# An antibody Fv against T-cadherin

The starting design is an antibody Fv that sits across the N-terminal stretch of a T-cadherin domain and the neighbouring strands. All structures and outcomes here are computed, not measured.

Target: SILATPILIPENQRPPFPRSVGKVIRSEGTEGAKFRLSGKGVDQDPKGIFRINEISGDVSVTRPLDREAIANYELEVEVTDLSGKIIDGPVRLDISVID

Starting design: VH: QVQLQESGAELVRPGASVKLSCKASGYTFTSLLFNWVKQRPGQGLEWIGNILFDYGSKNYNQKFKDKATLTVDKSSNTAYIQLSSPTSEDSAVYYCTRQDGAHYYWGQGTTLTVSA VL: DIQLTQSPALMSASPGEKVTMTCSASSSAWLVYWYQQKPRSSPKPWIYLASNLTSGVPARFSGSGSGTSYSLTISSMEAEDAATYYCQQYYGPVVTFGGGTKLELK

Structure prediction before any mutation:
Amino acid sequence: SILATPILIPENQRPPFPRSVGKVIRSEGTEGAKFRLSGKGVDQDPKGIFRINEISGDVSVTRPLDREAIANYELEVEVTDLSGKIIDGPVRLDISVID
Amino acid sequence: QVQLQESGAELVRPGASVKLSCKASGYTFTSLLFNWVKQRPGQGLEWIGNILFDYGSKNYNQKFKDKATLTVDKSSNTAYIQLSSPTSEDSAVYYCTRQDGAHYYWGQGTTLTVSA
Amino acid sequence: DIQLTQSPALMSASPGEKVTMTCSASSSAWLVYWYQQKPRSSPKPWIYLASNLTSGVPARFSGSGSGTSYSLTISSMEAEDAATYYCQQYYGPVVTFGGGTKLELK
Repeated sequence: SILATPILIPENQRPPFPRSVGKVIRSEGTEGAKFRLSGKGVDQDPKGIFRINEISGDVSVTRPLDREAIANYELEVEVTDLSGKIIDGPVRLDISVID
Repeated sequence: QVQLQESGAELVRPGASVKLSCKASGYTFTSLLFNWVKQRPGQGLEWIGNILFDYGSKNYNQKFKDKATLTVDKSSNTAYIQLSSPTSEDSAVYYCTRQDGAHYYWGQGTTLTVSA
Repeated sequence: DIQLTQSPALMSASPGEKVTMTCSASSSAWLVYWYQQKPRSSPKPWIYLASNLTSGVPARFSGSGSGTSYSLTISSMEAEDAATYYCQQYYGPVVTFGGGTKLELK
């Protein structure tokens, strides 16, 4: 199973970027498997704001965030095998921009 | 306003499994994260673990992984902690907490006494 | 996991004295909180996000810090401030508590 707890990011964070903001955990581990992150803020506009390390599950933000622009990001996490077949998830990952 | 109501004090014999509850009222967030915290008399706060209400996914402090089992019941909006094979070391106050944005909300605590 | 070490474990202050206690993290912490706890009571949220006072907390309290070093300060000790103070961090999914600082009235 996938554990994707809420991520909270204060707006207007200072460098460096990308900046680690949380971690997704899989109870079965990720040997022979990869995390995949999707949604608005990742692969849908606005793209490229968040990334996940496909092995470690570390989630990072690539730029400062503006709560007035987008206050919440509702993302999805999946796990695939090396061939790209989904073997776990999707699970919601909520990221909230806080003052 | 979110409120957390924990179950009442428990007195148990060593080895008799026990299950404590924490009911959330008020609301509503799509992603609810419950934490459990232990405090022995005169001691500090220890994080036991947390559980995502919607998915039942959970994470434990390694110290408690063989002692505690966290579960949820969506229909009653209730989180549970079950303690296996209680000993006197498990006598403590157990708190549930719920994260809501930048704030944590705490239950009143449940006192567990494990007696010979 | 990030470990939090609070110093001192025990301290005393007279009314009117400035009090400062610290919370050191083993690596850079993310979201830091402080709690006040009096005997036979649950911990009370006191400071959130390192420096913001929870509603109802007297203005003589302040919090500061970033990275691995955080502090809670009372500008002028009052008798009601005698309590144990805990720091906490959250870096999802992990929560960690410090060991506490017991503040006594001298």

Numbering runs sequentially along each chain. Binder residues carry HC (heavy chain) or LC (light chain), and unprefixed residues belong to the target.

The heavy chain meets the I2–P6 loop and reaches V91 and R92. LC W30 lies across I9, P10, Q13, R19 and V21, while CDR-L3 runs between the N-terminal loop and S20–K23. Each design is compared with the reference, the best so far, which is initially this starting Fv.

## The rim and the light-chain loops

The first design combines HC S31K, HC Y55R, HC G101K and LC N52K. HC S31 grazes P6 and D94, HC Y55 rests against V91 and R92 and hydrogen-bonds to the R92 backbone, HC G101 skims L8, and LC N52 has no stable partner. It ranks higher and becomes the reference. HC K31 forms salt bridges with E74 and D94, and LC K52 bonds to the D99 backbone. These gains near acidic residues may outweigh the looser fit of HC R55, the contacts lost by HC L52 and HC S57, and the like charge of HC K101 near R67.

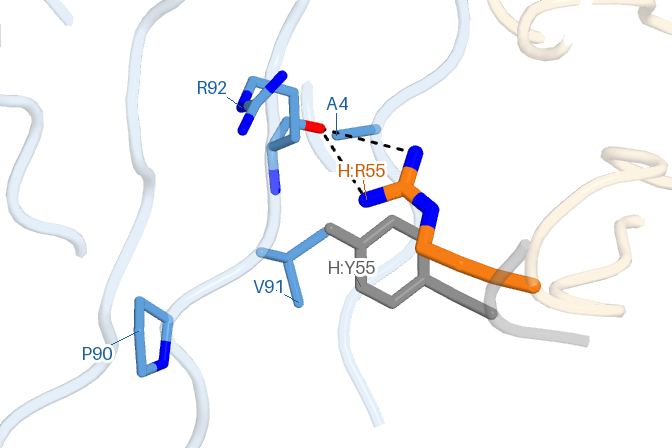
HC Y55R beside A4, P90, V91 and R92, with the old side chain gray, the new one orange and target residues blue. Throughout, dashed lines are the polar contacts of just the one model drawn; the text follows the consensus of the predictions, so the two can differ.

Next come HC K31R, HC A102M, LC L31W and LC Y91G. HC K31 pairs with E74 and D94, HC A102 brushes L8 and I98, and LC L31 touches L8 and P10. LC Y91 covers V21 and G22 and bonds to S20, G22 and D58. Binding is predicted to be severely impaired, and no reliable pose emerges. Removing the well-connected tyrosine is a plausible cause, though not an isolated one.

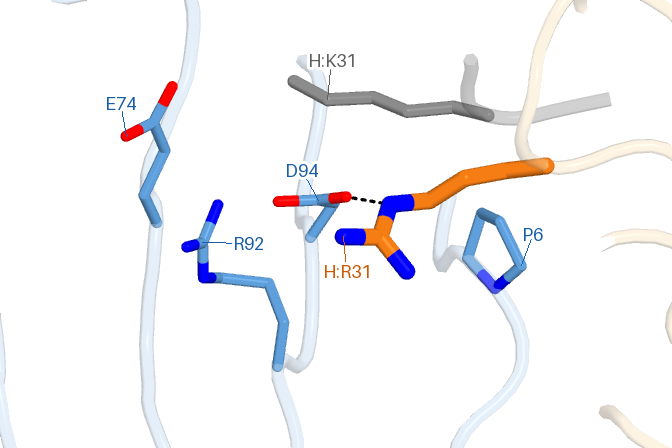
HC K31R with P6, E74, R92 and D94.

HC S57G accompanies LC W30F, LC L49M and LC G92D. HC S57 lightly meets I2 and L3, LC W30 holds its broad patch and bonds to the L8 backbone, LC L49 contacts I98, and LC G92 pairs backbone to backbone with K23. This design ranks far lower. The complex cannot be placed with confidence, but phenylalanine necessarily lacks the indole NH available for hydrogen bonding.

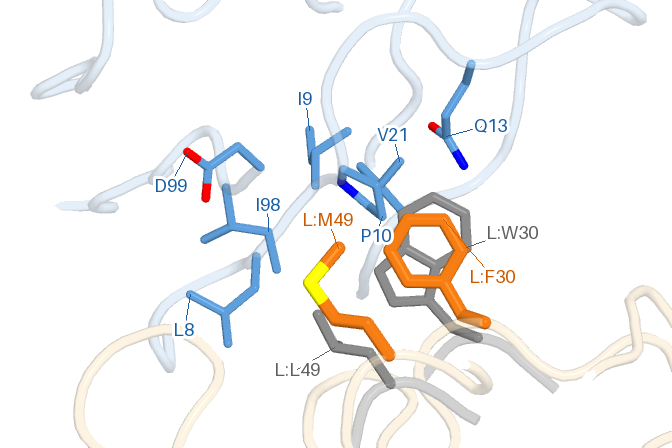
LC W30F and LC L49M near L8, I9, P10, V21 and I98.

## The heavy chain around L3 and L8

HC K58I and HC N59R replace residues that respectively graze L3 and lean against it. The ranking is essentially unchanged, so the reference stays. HC R59 reaches I25 as well as L3, and HC I58 remains peripheral, suggesting a tolerant edge.

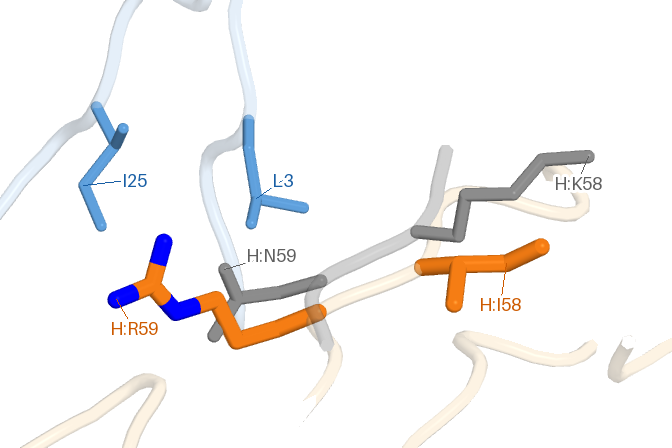
HC N59R and HC K58I beside L3 and I25.

In CDR-H3, HC Q99L and HC A102G alter two light contacts, both with L8 and the latter also with I98. The pair is expected to enhance affinity and is carried forward as the new reference. HC L99 now settles against L8, while HC G102 stays marginal. A leucine pairing plausibly buries nonpolar surface better, although the glycine may contribute. In this reference, HC R55 bonds to the R92 backbone and HC K31 simply rests against D94.

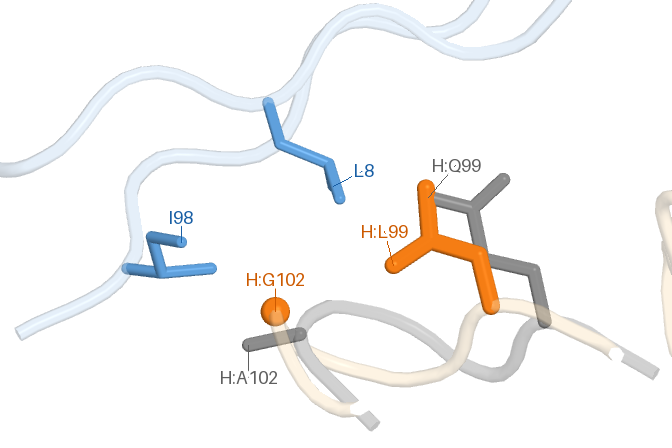
HC Q99L and HC A102G with L8 and I98.

## The P10 patch and the N-terminal loop

HC S57N, HC L99F, LC W30I and LC L49V change residues facing I2 and L3, L8, the patch around P10, and I98, respectively. The result ranks much lower. HC N57 gains a bond to the I2 backbone, and HC F99 and LC V49 keep their partners, but LC I30 retains only V21. Losing the tryptophan's coverage is the likeliest explanation.

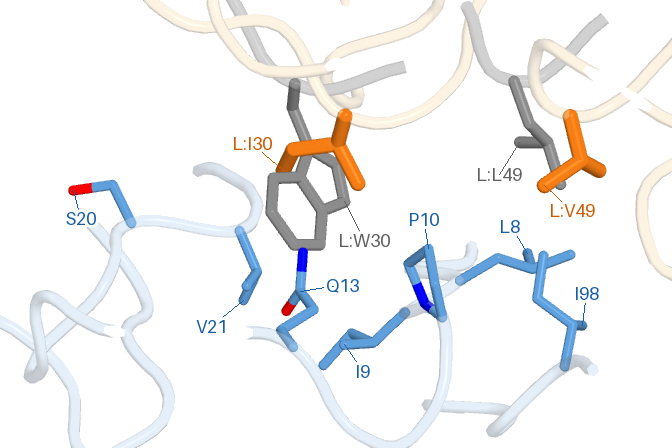
LC W30I and LC L49V with L8, P10, Q13, V21 and I98.

HC L52R replaces a leucine skimming A4–P6, and LC G92H replaces the glycine paired with K23. Together they are predicted to impair binding sharply. Yet HC R52 bridges to D94 and bonds to the A4 and R92 backbones, while LC H92 adds bonds to T5 and contacts with I7 and G22. HC R55 loses its R92 bond and LC P93 loses T5. The contacts alone do not explain so large a drop, though crowding is possible.

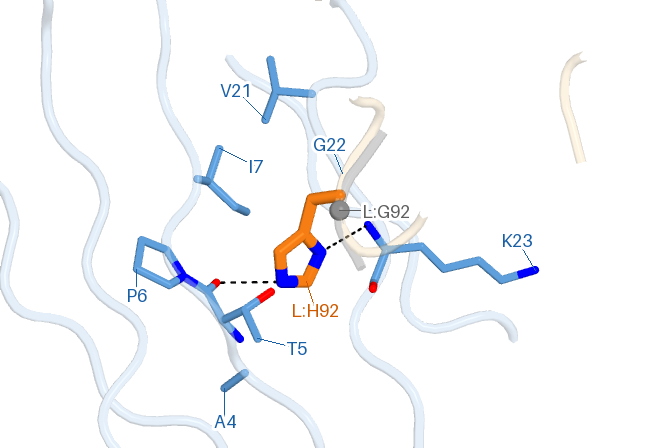
LC G92H among T5, P6, I7, G22 and K23.

Another design carries HC K31D, HC L99Q, HC G102I and LC W30Y, at positions facing D94, L8, the L8 and I98 pair, and the P10 patch. It ranks lower. HC I102 gains a firmer contact with I98, but HC D31 puts negative charge beside D94, HC Q99 loosens on L8, and LC Y30 shifts to R19 and S20. Any of those three could be responsible.

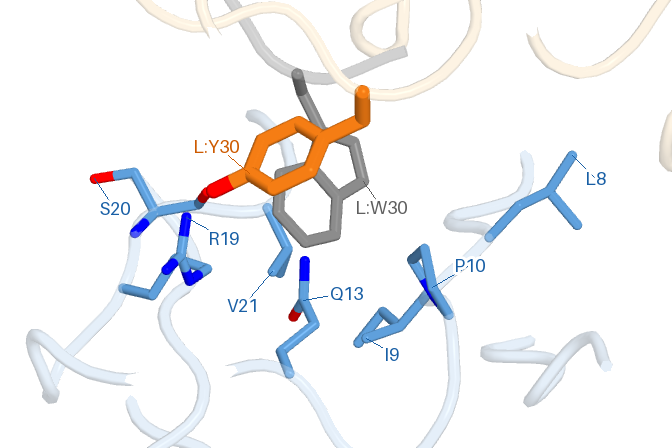
LC W30Y with L8, P10, R19, S20 and V21.

LC W30N is paired with LC Y90F, replacing the tryptophan over P10 and a tyrosine bonded to T5 and the P6 backbone. Reduced affinity is expected. LC N30 bonds to the L8 and V21 backbones but covers only V21, and LC F90, without a hydroxyl, loses both bonds. Keeping the L8 bond is apparently not enough.

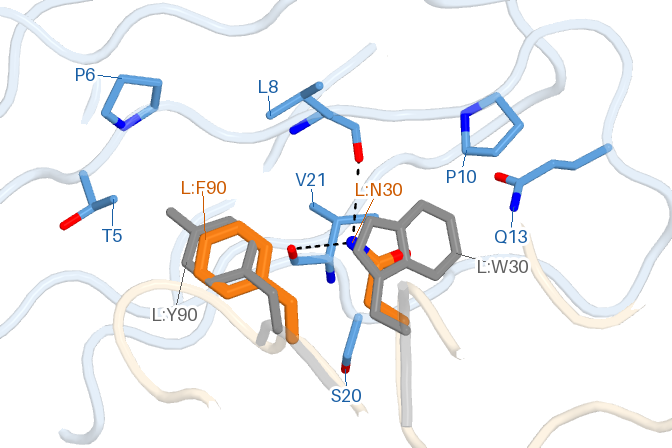
LC W30N and LC Y90F with T5, P6, L8, P10 and V21.

LC W30N recurs with HC K31N, HC L52F and HC R55Y. Besides the tryptophan's patch, the original contacts are with D94, loosely with A4–P6, and with the R92 backbone. This combination falls far below the reference. HC F52 meets P6 and HC Y55 meets V91, but HC N31 hardly reaches D94 and LC N30 holds only V21. Weakening both chains' contacts may compound the cost.

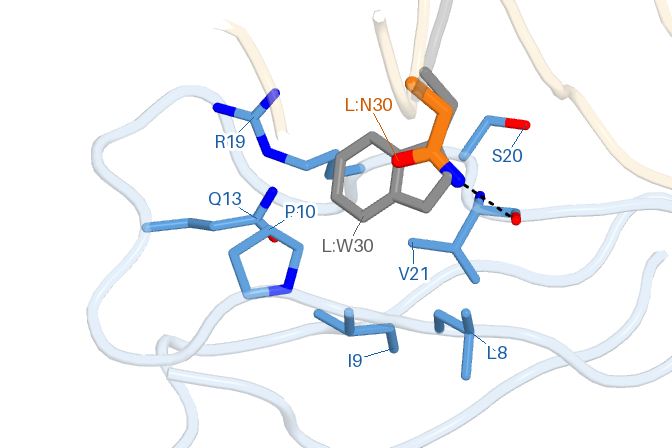
LC W30N with L8, P10, Q13, R19 and V21.

## CDR-L3 and the S20–K23 strand

HC K31E and HC N59Q, at the D94 and L3 contacts, join LC Y91W and LC G92N. LC Y91 covers S20–G22 and bonds to G22 and D58, and LC G92 pairs with K23. The prediction is impaired binding. HC Q59 keeps L3 and LC N92 adds bonds to T5 and P6, but LC W91 loses both tyrosine bonds and HC E31 faces a like charge at D94. Those costs probably dominate.

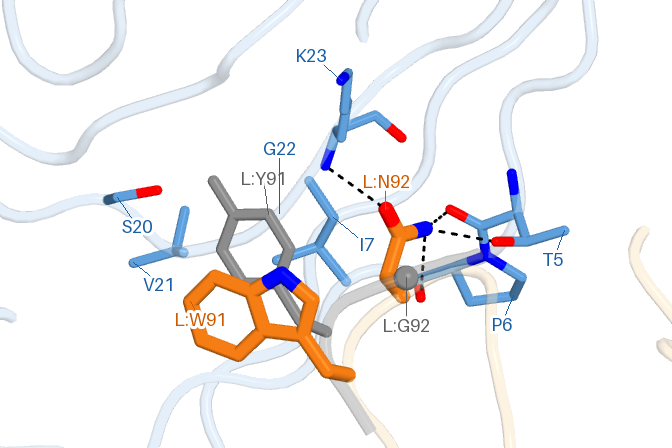
LC Y91W and LC G92N with T5, P6 and S20–K23.

LC Y91L and LC G92Y change the same two strand contacts on their own, and the design ranks far lower. LC L91 keeps V21 and G22 without hydrogen bonds. LC Y92 makes extensive contact around L3–I7, but LC Y90 loses its T5 bond and LC P93 loses L3 and T5. The added bulk seems to displace existing interactions.

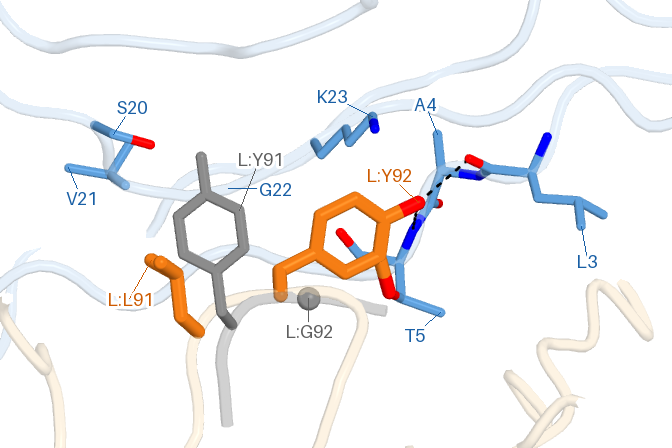
LC G92Y and LC Y91L with L3–T5 and S20–K23.

LC Y91F comes with HC L33G, HC L52D and HC R55H. The tyrosine bonds to G22 and D58, HC L33 lies against T5 and P6, HC L52 skims A4–P6, and HC R55 bonds to R92. The set is expected to reduce affinity. None of the new heavy-chain residues holds a lasting contact, and LC F91 covers the strand without bonding to it or to D58. Both losses probably matter.

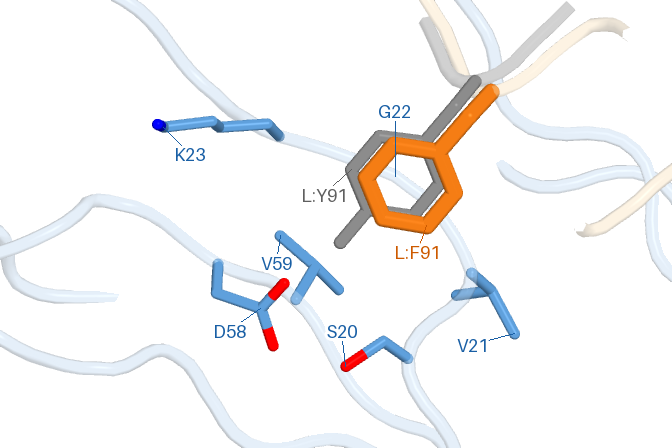
LC Y91F with S20–K23, D58 and V59.

## Around I98, D94 and T5

HC L99R and LC L49R replace the leucines against L8 and I98. Predicted binding suffers greatly, leaving no trustworthy pose. Charged groups are probably poor partners for these aliphatic side chains.

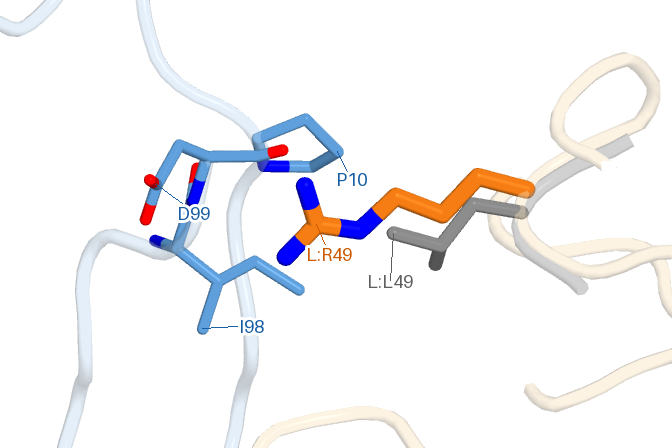
LC L49R, laid onto the earlier design's pose, near P10, I98 and D99.

HC K31R and HC K58A alter the D94 contact and a glancing touch on L3. The design ranks about level with the reference, which is kept. HC R31 forms a salt bridge with D94 but also approaches the positive R92, and the effects may cancel. HC A58 stays peripheral. This suggests HC K31R was not the main problem in its earlier combination.

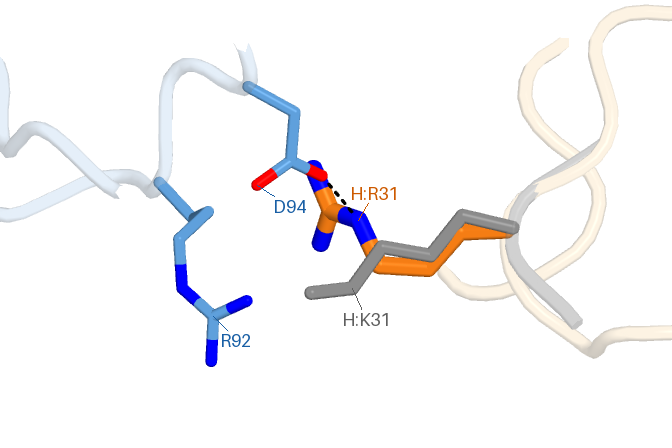
HC K31R with R92 and D94.

HC L52K and HC S57T replace residues that lightly touch A4–P6 and I2–L3. A steep loss of affinity is expected, and the pose is too uncertain to interpret. Every design replacing HC L52 ranks lower, so it may matter more than its contacts suggest, though it is never changed alone.

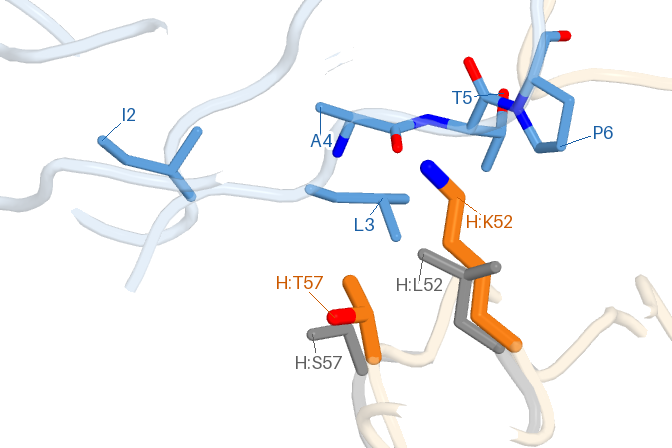
HC L52K and HC S57T, laid onto the earlier design's pose, beside I2–P6.

## What this surface favors

The best design is the reference carrying HC S31K, HC Y55R, HC Q99L, HC G101K, HC A102G and LC N52K. It ranks far above the start, and its predicted interface is moderately confident.

Final design: VH: QVQLQESGAELVRPGASVKLSCKASGYTFTKLLFNWVKQRPGQGLEWIGNILFDRGSKNYNQKFKDKATLTVDKSSNTAYIQLSSPTSEDSAVYYCTRLDKGHYYWGQGTTLTVSA VL: DIQLTQSPALMSASPGEKVTMTCSASSSAWLVYWYQQKPRSSPKPWIYLASKLTSGVPARFSGSGSGTSYSLTISSMEAEDAATYYCQQYYGPVVTFGGGTKLELK

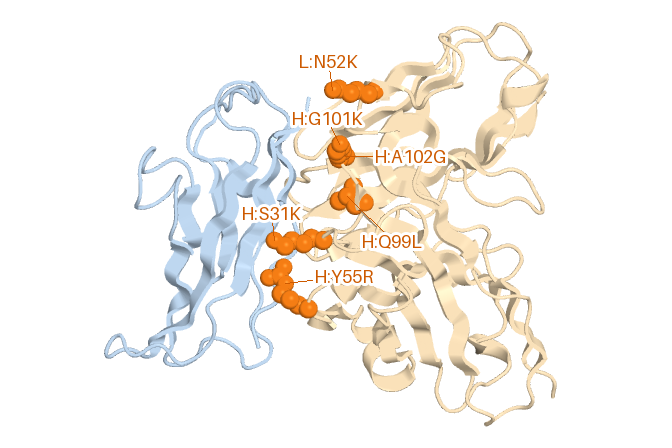
The whole final complex, with the target pale blue, the binder pale orange and side chains that differ from the start as orange spheres.

The predictions favor an intact light-chain core: LC W30 for broad coverage around P10, LC Y90 and LC Y91 for hydroxyls that reach T5, P6 and D58, and LC G92 for a close backbone approach to K23. Around it they favor leucines, with HC L33 and HC L52 by T5 and P6, HC L99 and LC L31 against L8, and LC L49 against I98.

At the rim they favor lysine or arginine at HC 31 near D94, with LC K52 reaching the D99 backbone, while HC 58 and HC 59 appear tolerant. They disfavor acids beside D94, charge against L8 or I98, smaller residues at LC 30, and side chains at LC 92, even ones that add contacts. Since every design changes several residues, these single-position preferences remain inferences.